Interviewer: A lysine on one helix of our target, a Dabb family protein from a Nitrospinota bacterium, meets aromatic, aliphatic and charged side chains of a 94-residue minibinder.

The target is: MIRHVVLFKLKEGFGPEHGKRLADALTALKGSTGGLMVECETGLDVVRGGNSYDLALNTVFRSVGDLEKYRVHPEHKKVLELIGELCSTRCAVDYEIKAG

The starting binder is: SLDFKNASLDDMLRFVDSVEDQVVERFKDDVDEKDLRDAFDAVRKEIKKNFPFKSRLAFYLVASETAKEVLKDKYSEDILIRIDERMIDLFFPY

Computed backbone of the complex, before any changes:
């Protein structure tokens, strides 16, 4: 299985309500992308340290192929636009995990 | 990167030229270069026809769907997904 983790940093001038809006849109993808996501969790950062991003997405897919199908899914494409409106940057890591 | 809000038609076409070159380089072992070049010729025609775009997503979708339509009869869905994924990275680099 593949764990897909993404960290988001909001643009200057945006705050917790914008982070929650993005988190809700990302969480909704679990139900709207045809069962491709095994797990989906979002969380707003609560530490606010010097190295902190603002929002995390943590997801699990059965394979790299399912992750690829997710990325081109029409509902995910809509969220890409929201990410562009709200975020200054994102970074991601994808790694293999044992089916659990 | 494209300043979408202030981009002229010429800016968007130059951006598409850059996307084309990067897609060709990425898929040169999987897809005939002429087929990719032909697909992006169609993309530029559709962009000229549909300009201006109301959003970055609308701009990307015209490009992505046009390229897919040209390539779908010769290349597998798996190849089309990989090309589209690469285009997503280029249109949405953030």
């Amino acid at each position: 299985m593949i764990r897909h983790v993404v960290l988001f940093k909001l643009k200057e001038g945006f705050g917790p309500e914008h982070g929650k809006r993005l988190a809700d849109a990302l969480t909704a993808l679990k139900g709207s992308t045809g069962g491709l996501m095994v797990e989906c969790e979002t969380g707003l950062d609560v530490v606010r340290g010097g190295n902190s991003y603002d929002l995390a997405l943590n997801t699990v897919f059965r394979s790299v192929g399912d992750l690829e199908k997710y990325r081109v899914h029409p509902e995910h494409k809509k969220v890409l636009e929201l990410i562009g409106e709200l975020c200054s940057t994102r970074c991601a890591v994808d790694y293999e995990i044992k089916a659990g | 990167s494209l300043d979408f809000k202030n981009a002229s038609l010429d800016d968007m076409l130059r951006f598409v030229d850059s996307v084309e070159d990067q897609v060709v380089e990425r898929f040169k072992d999987d897809v005939d270069e002429k087929d990719l070049r032909d697909a992006f010729d169609a993309v530029r025609k559709e962009i000229k026809k549909n300009f201006p775009f109301k959003s970055r997503l609308a701009f990307y979708l015209v490009a992505s769907e046009t390229a897919k339509e040209v390539l779908k009869d010769k290349y597998s869905e798996d190849i089309l997904i990989r090309i589209d994924e690469r285009m997503i990275d280029l249109f949405f680099p953030y």

Designer: That is target Lys77. The complexes we discuss are models, so every binding outcome is a prediction rather than a measurement. Each round makes replacements in the best binder so far, the reference.

Interviewer: Is Arg56→Gln with Tyr60→Phe a downgrade?

Designer: Yes, a predicted downgrade. Phe60 still rests against target Lys77 but lacks the hydroxyl that hydrogen-bonds to it, the likely cost. Binder position 56 only grazes target Glu81 either way.

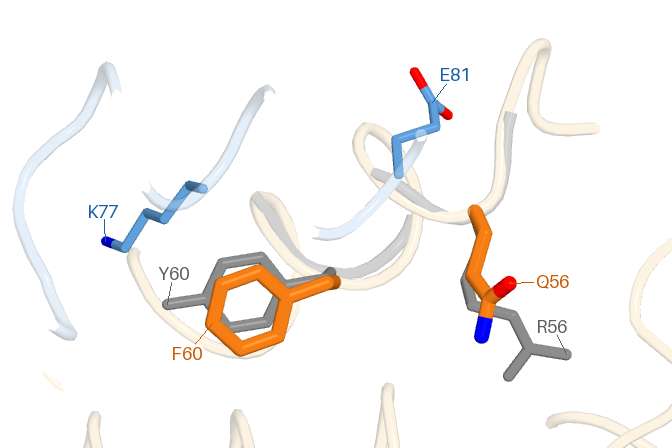
Tyr60→Phe and Arg56→Gln near target Lys77 and Glu81, with old side chains gray, new ones orange and target residues blue. These views use one predicted model apiece and draw its polar contacts as dashes; the discussion ignores those that don't recur across predictions.

Interviewer: Is binding preserved, improved or reduced following Arg56→Ala and Tyr94→Lys?

Designer: Greatly reduced in the prediction, with no reliable placement of the binder. Tyr94 lies against target Ile83 and Gly84 and hydrogen-bonds to the Leu80 backbone, so losing it may contribute.

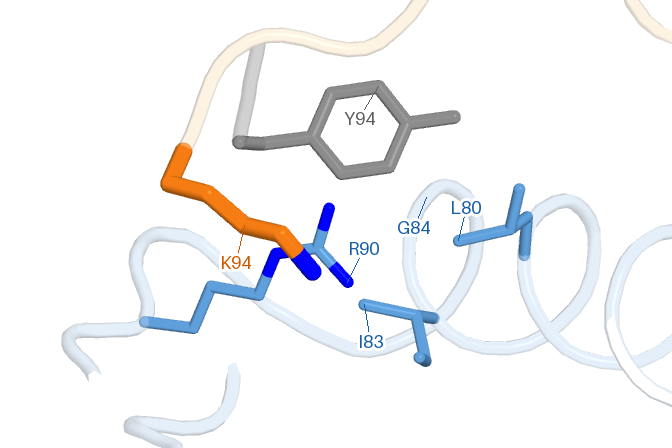
Tyr94→Lys overlaid on the reference pose, near target Leu80, Ile83, Gly84 and Arg90.

Interviewer: Would Tyr60→Gln with Ile81→Lys hurt the binder's grip?

Designer: Yes, predicted binding weakens sharply, and the pose becomes uncertain. The pair removes a ring from target Lys77 and a hydrophobic side chain from target Glu68 and Val72. Either loss could matter.

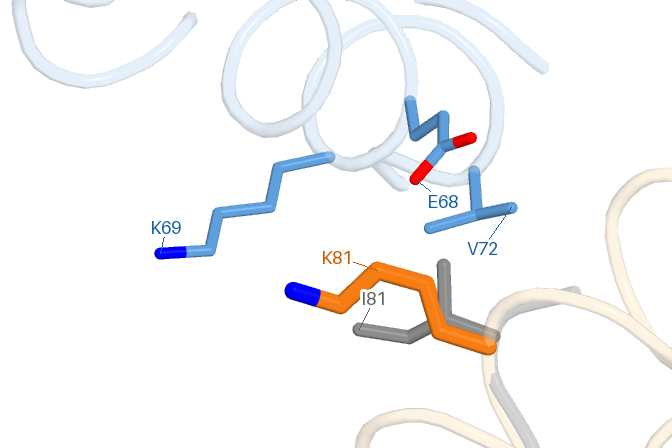
Ile81→Lys overlaid on the reference pose, near target Glu68, Lys69 and Val72.

Interviewer: True or false: Asp84→Ser with Glu85→Lys would outperform the reference.

Designer: False, it is expected to underperform badly, without a dependable pose. The original acids form salt bridges with target Lys77 and Arg71, respectively. Both acids go, and the new lysine may repel that arginine.

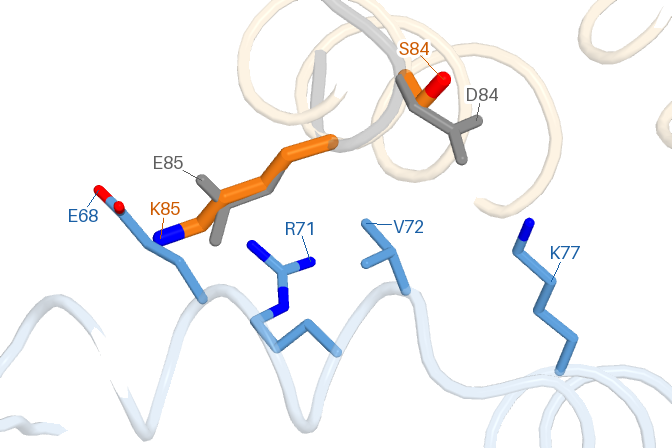
Glu85→Lys and Asp84→Ser overlaid on the reference pose, near target Glu68, Arg71, Val72 and Lys77.

Interviewer: Should Ile81→Leu with Tyr94→Asn count as a downgrade?

Designer: Yes, a large predicted one, with the placement unresolved. Leucine may fit target Val72 differently from isoleucine, while asparagine offers less surface to target Ile83 and Gly84. Their effects cannot be separated.

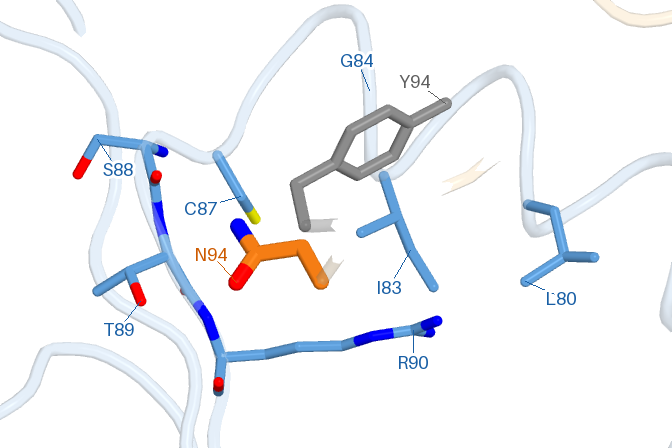
Tyr94→Asn overlaid on the reference pose, near target residues including Leu80, Ile83 and Gly84.

Interviewer: What happens to binding following Asp11→Glu and Tyr94→Phe?

Designer: It improves in the model, and both carry forward. Phe94 gives up the hydrogen bond to target Leu80 but keeps its packing against target Ile83 and Gly84 and its backbone bond to target Arg90. Perhaps burying the hydroxyl costs more than its bond repays. Binder position 11 makes no lasting contact, though an indirect effect is possible.

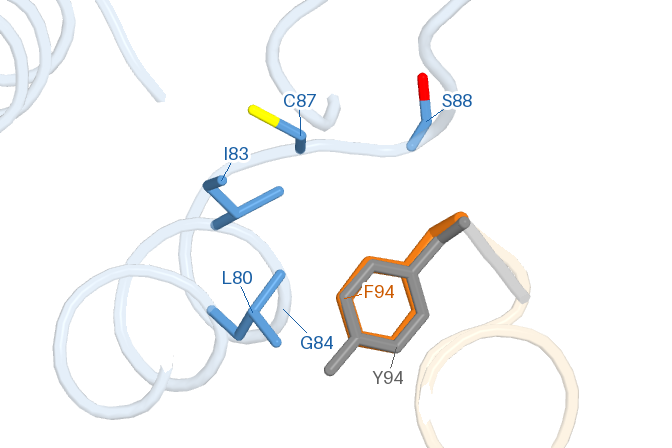
Tyr94→Phe near target residues including Leu80, Ile83 and Gly84.

Interviewer: Would Asn50→Lys with Arg82→Lys loosen the grip?

Designer: No, predicted binding holds steady, so neither is kept. Lys82 forms a salt bridge with target Glu68, which the arginine only brushes, yet the pair brings no clear gain. Binder position 50 stays out of the interface.

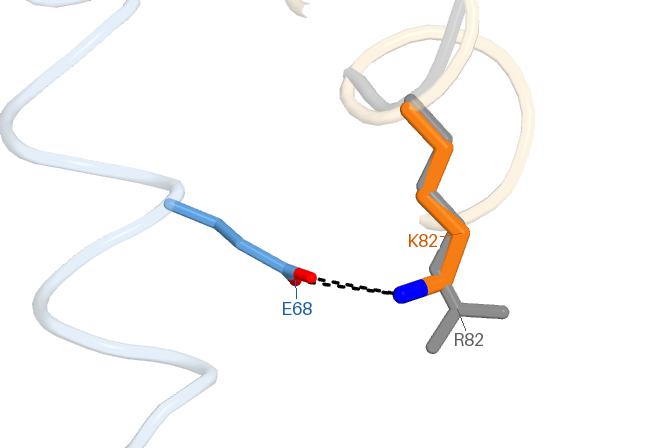
Arg82→Lys near target Glu68.

Interviewer: True or false: Leu61→Ala with Glu65→Asp would beat the reference.

Designer: False, it is predicted to underperform. Binder position 61 loses a faint contact with target Lys77, while position 65 has no steady contact either way. Binder Ser55 also loses its hydrogen bond to target Glu81, and binder Leu57 its packing there, suggesting an indirect shift.

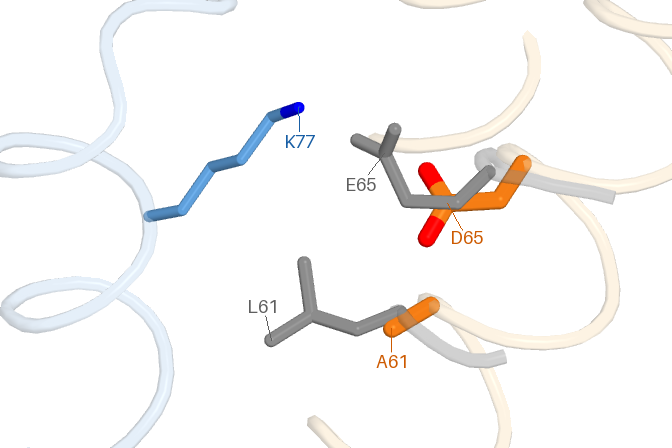
Leu61→Ala and Glu65→Asp with target Lys77.

Interviewer: Is Leu57→Trp with Ile81→Arg a step down?

Designer: Yes, a steep one in the prediction, with no trustworthy pose. Tryptophan may crowd target Lys77 and Glu81, where leucine fits, and arginine puts a charge where isoleucine meets the nonpolar target Val72.

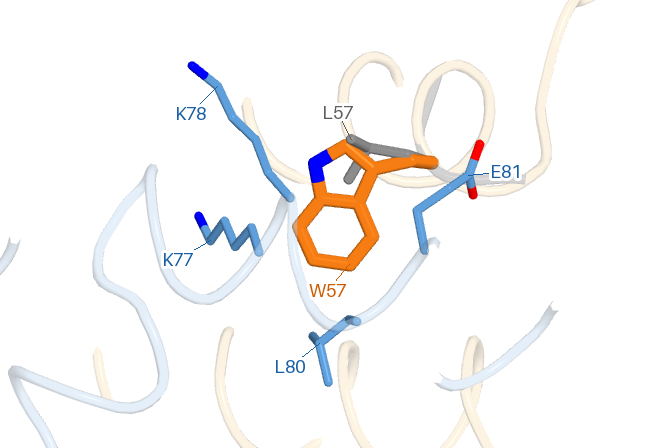
Leu57→Trp overlaid on the reference pose, near target Lys77, Lys78, Leu80 and Glu81.

Interviewer: How does binding fare following Ser55→His and Leu57→Asn?

Designer: Modelled binding is greatly reduced, and the arrangement is uncertain. Ser55 hydrogen-bonds to target Glu81, while Leu57 lies against that residue and target Lys77. Even charged side chains have nonpolar stems, which leucine probably covers better than asparagine.

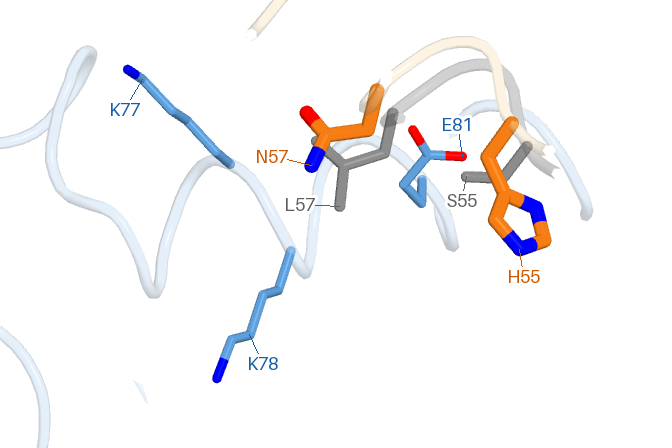
Leu57→Asn and Ser55→His near target Lys77, Lys78 and Glu81.

Interviewer: Would Asp84→Glu with Ile88→Val hurt the grip?

Designer: Yes, it is expected to weaken binding. Binder Glu84 keeps the salt bridge to target Lys77, but the smaller Val88 only skims target Val72 and Leu80, where isoleucine packs. Binder Tyr60 also loses its hydrogen bond, and binder Ile81 its contact with Val72. Side-chain length seems to matter here.

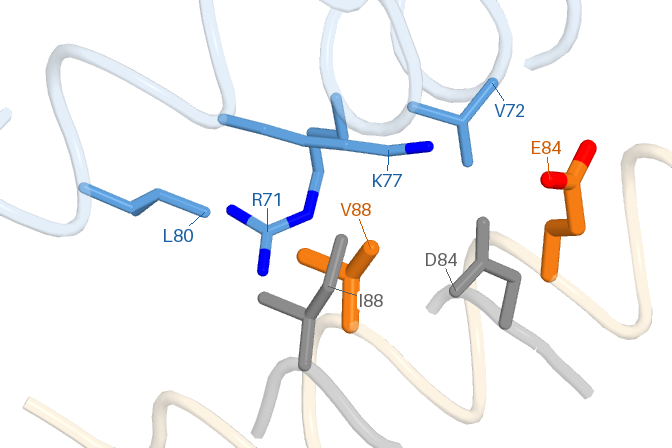
Ile88→Val and Asp84→Glu near target Arg71, Val72, Lys77 and Leu80.

Interviewer: True or false: Arg82→Lys with Glu85→Val would outperform the reference.

Designer: True, by a wide predicted margin, and both carry forward. Val85 gives up a salt bridge to target Arg71, but packs against it and target Glu68 without placing one acid beside another. Lys82 bridges to Glu68, and binder Phe92 gains a backbone hydrogen bond to target Arg90. Since the earlier Lys82 variant only ties, valine probably matters, alone or with the lysine.

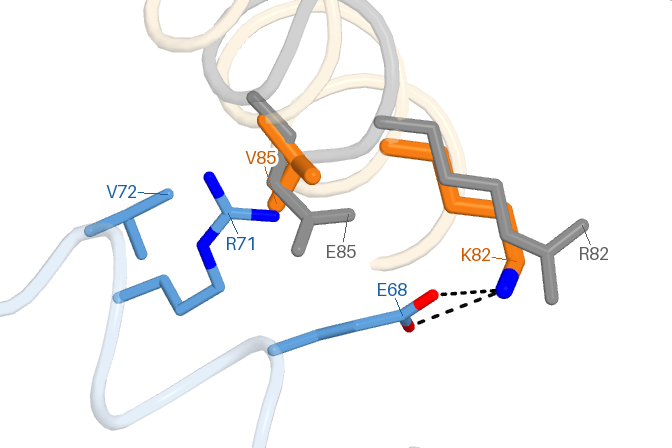
Glu85→Val and Arg82→Lys near target Glu68, Arg71 and Val72.

Interviewer: Is Lys82→Phe with Phe94→Tyr a downgrade from this new reference?

Designer: Yes, a large computed one. Phe82 touches target Glu68 but cannot form the salt bridge, and Tyr94 only grazes target Gly84 and Arg90. Tyrosine packs well there in the starting binder, so its fit seems to depend on context.

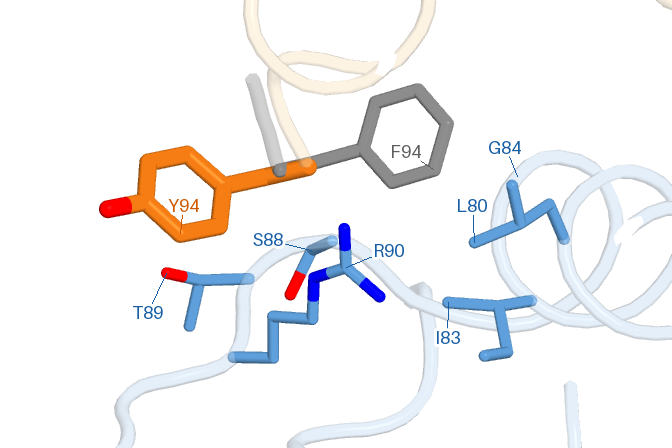
Phe94→Tyr near target residues including Ile83, Gly84 and Arg90.

Interviewer: Is binding preserved, improved or reduced following Leu61→Ile and Asp89→Glu?

Designer: Reduced, in the model. Glu89 retains the salt bridge with target Arg71, and Ile61 loses only a glancing touch on target Lys77. The contacts do not readily explain the drop.

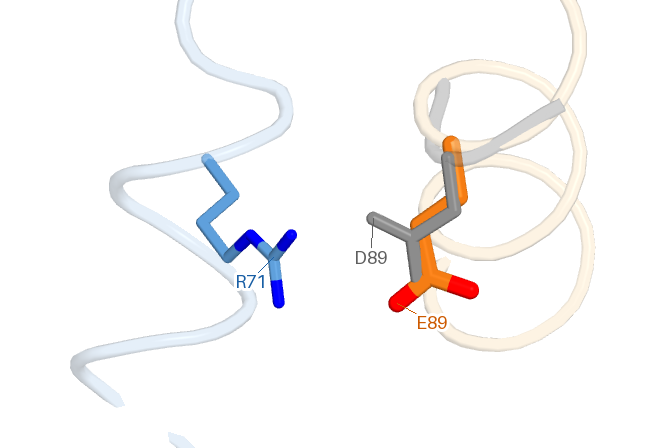
Asp89→Glu near target Arg71.

Interviewer: Would Arg56→Tyr with Phe94→Arg weaken the grip?

Designer: No, binding is expected to hold steady, and the reference stays. Arg94 trades packing against target Ile83 and Gly84 for packing against target Arg90, despite like charges there and on target Arg71. Binder position 56 still just brushes target Glu81.

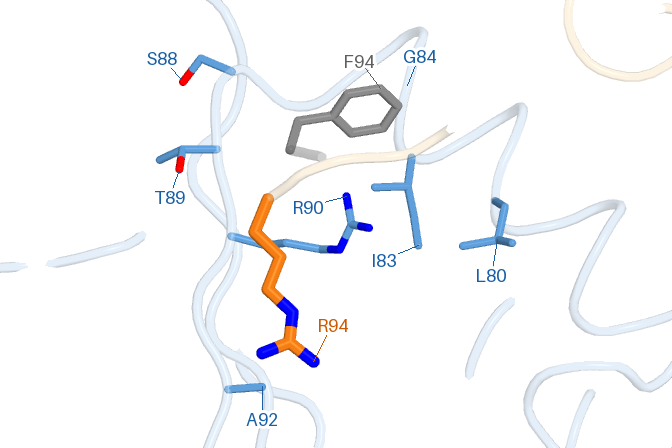
Phe94→Arg near target residues including Ile83, Gly84 and Arg90.

Interviewer: True or false: Ile81→Phe with Phe94→Leu would beat the reference.

Designer: False, it is predicted to fall far short, with no convincing placement. A ring may be too bulky against target Glu68 and Val72, and leucine may cover target Ile83 and Gly84 less well.

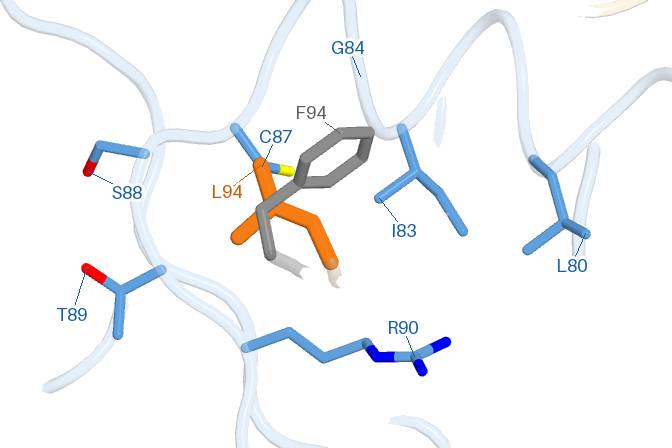
Phe94→Leu near target residues including Leu80, Ile83 and Gly84.

Interviewer: Is Arg56→Ile with Phe94→Arg a downgrade?

Designer: No, essentially a lateral move in the prediction, and neither is kept. Arg94 again leans on target Arg90, suggesting that a ring is not essential. Ile56 hardly reaches target Glu81, and binder Leu57 loses its backbone bond to that residue without evident cost.

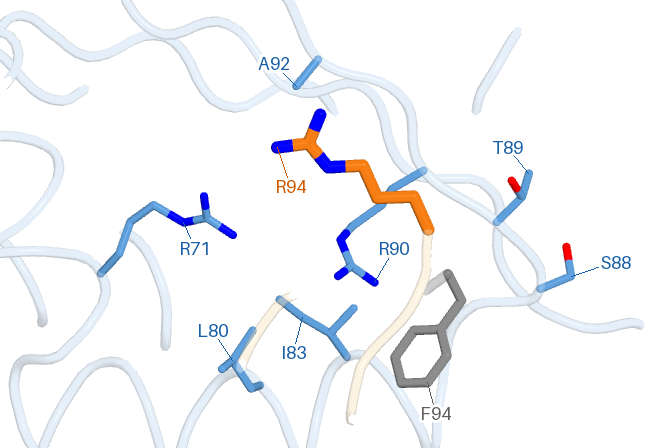
Phe94→Arg near target residues including Arg71, Ile83 and Arg90.

Interviewer: Which design is best overall?

Designer: The one carrying Asp11→Glu, Arg82→Lys, Glu85→Val and Tyr94→Phe. It is predicted to bind far better than the start, with a confidently modelled interface.

Its sequence is: SLDFKNASLDEMLRFVDSVEDQVVERFKDDVDEKDLRDAFDAVRKEIKKNFPFKSRLAFYLVASETAKEVLKDKYSEDILIKIDVRMIDLFFPF

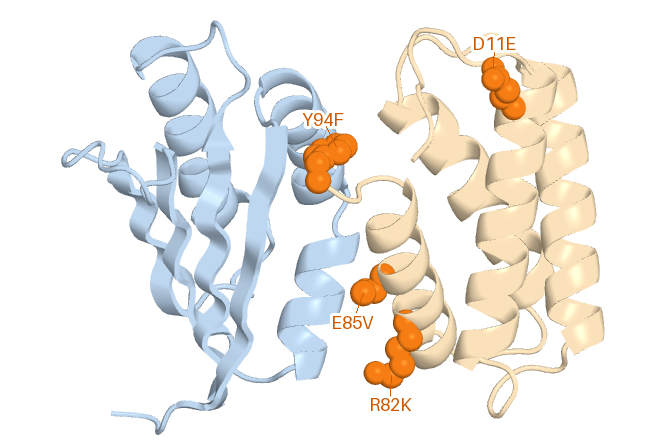
The final complex, with the target pale blue, the binder pale orange and side chains that differ from the start as orange spheres.

Interviewer: What does this target want from a binder?

Designer: The predictions favor a nonpolar helix face bordered by matched charges. Binder Ile81, Val85 and Ile88 cover target Glu68, Arg71, Val72 and Leu80, while binder Lys82, Asp84 and Asp89 pair with target Glu68, Lys77 and Arg71, respectively. Binder Tyr60 hydrogen-bonds to Lys77, and binder Ser55 and Leu57 hold target Glu81. At the binder's tail, Phe92 and Phe94 cover target Leu80, Ile83 and Gly84 and make backbone bonds to target Arg90, though arginine is tolerated at binder position 94.

Because the replacements come in pairs, individual preferences remain inferences. Still, the predictions favor keeping the binder's Ile81 and Leu61, and they argue against a charge at its position 85, a shorter side chain at 88, a bulky or polar one at 57, and loss of the tyrosine at 60.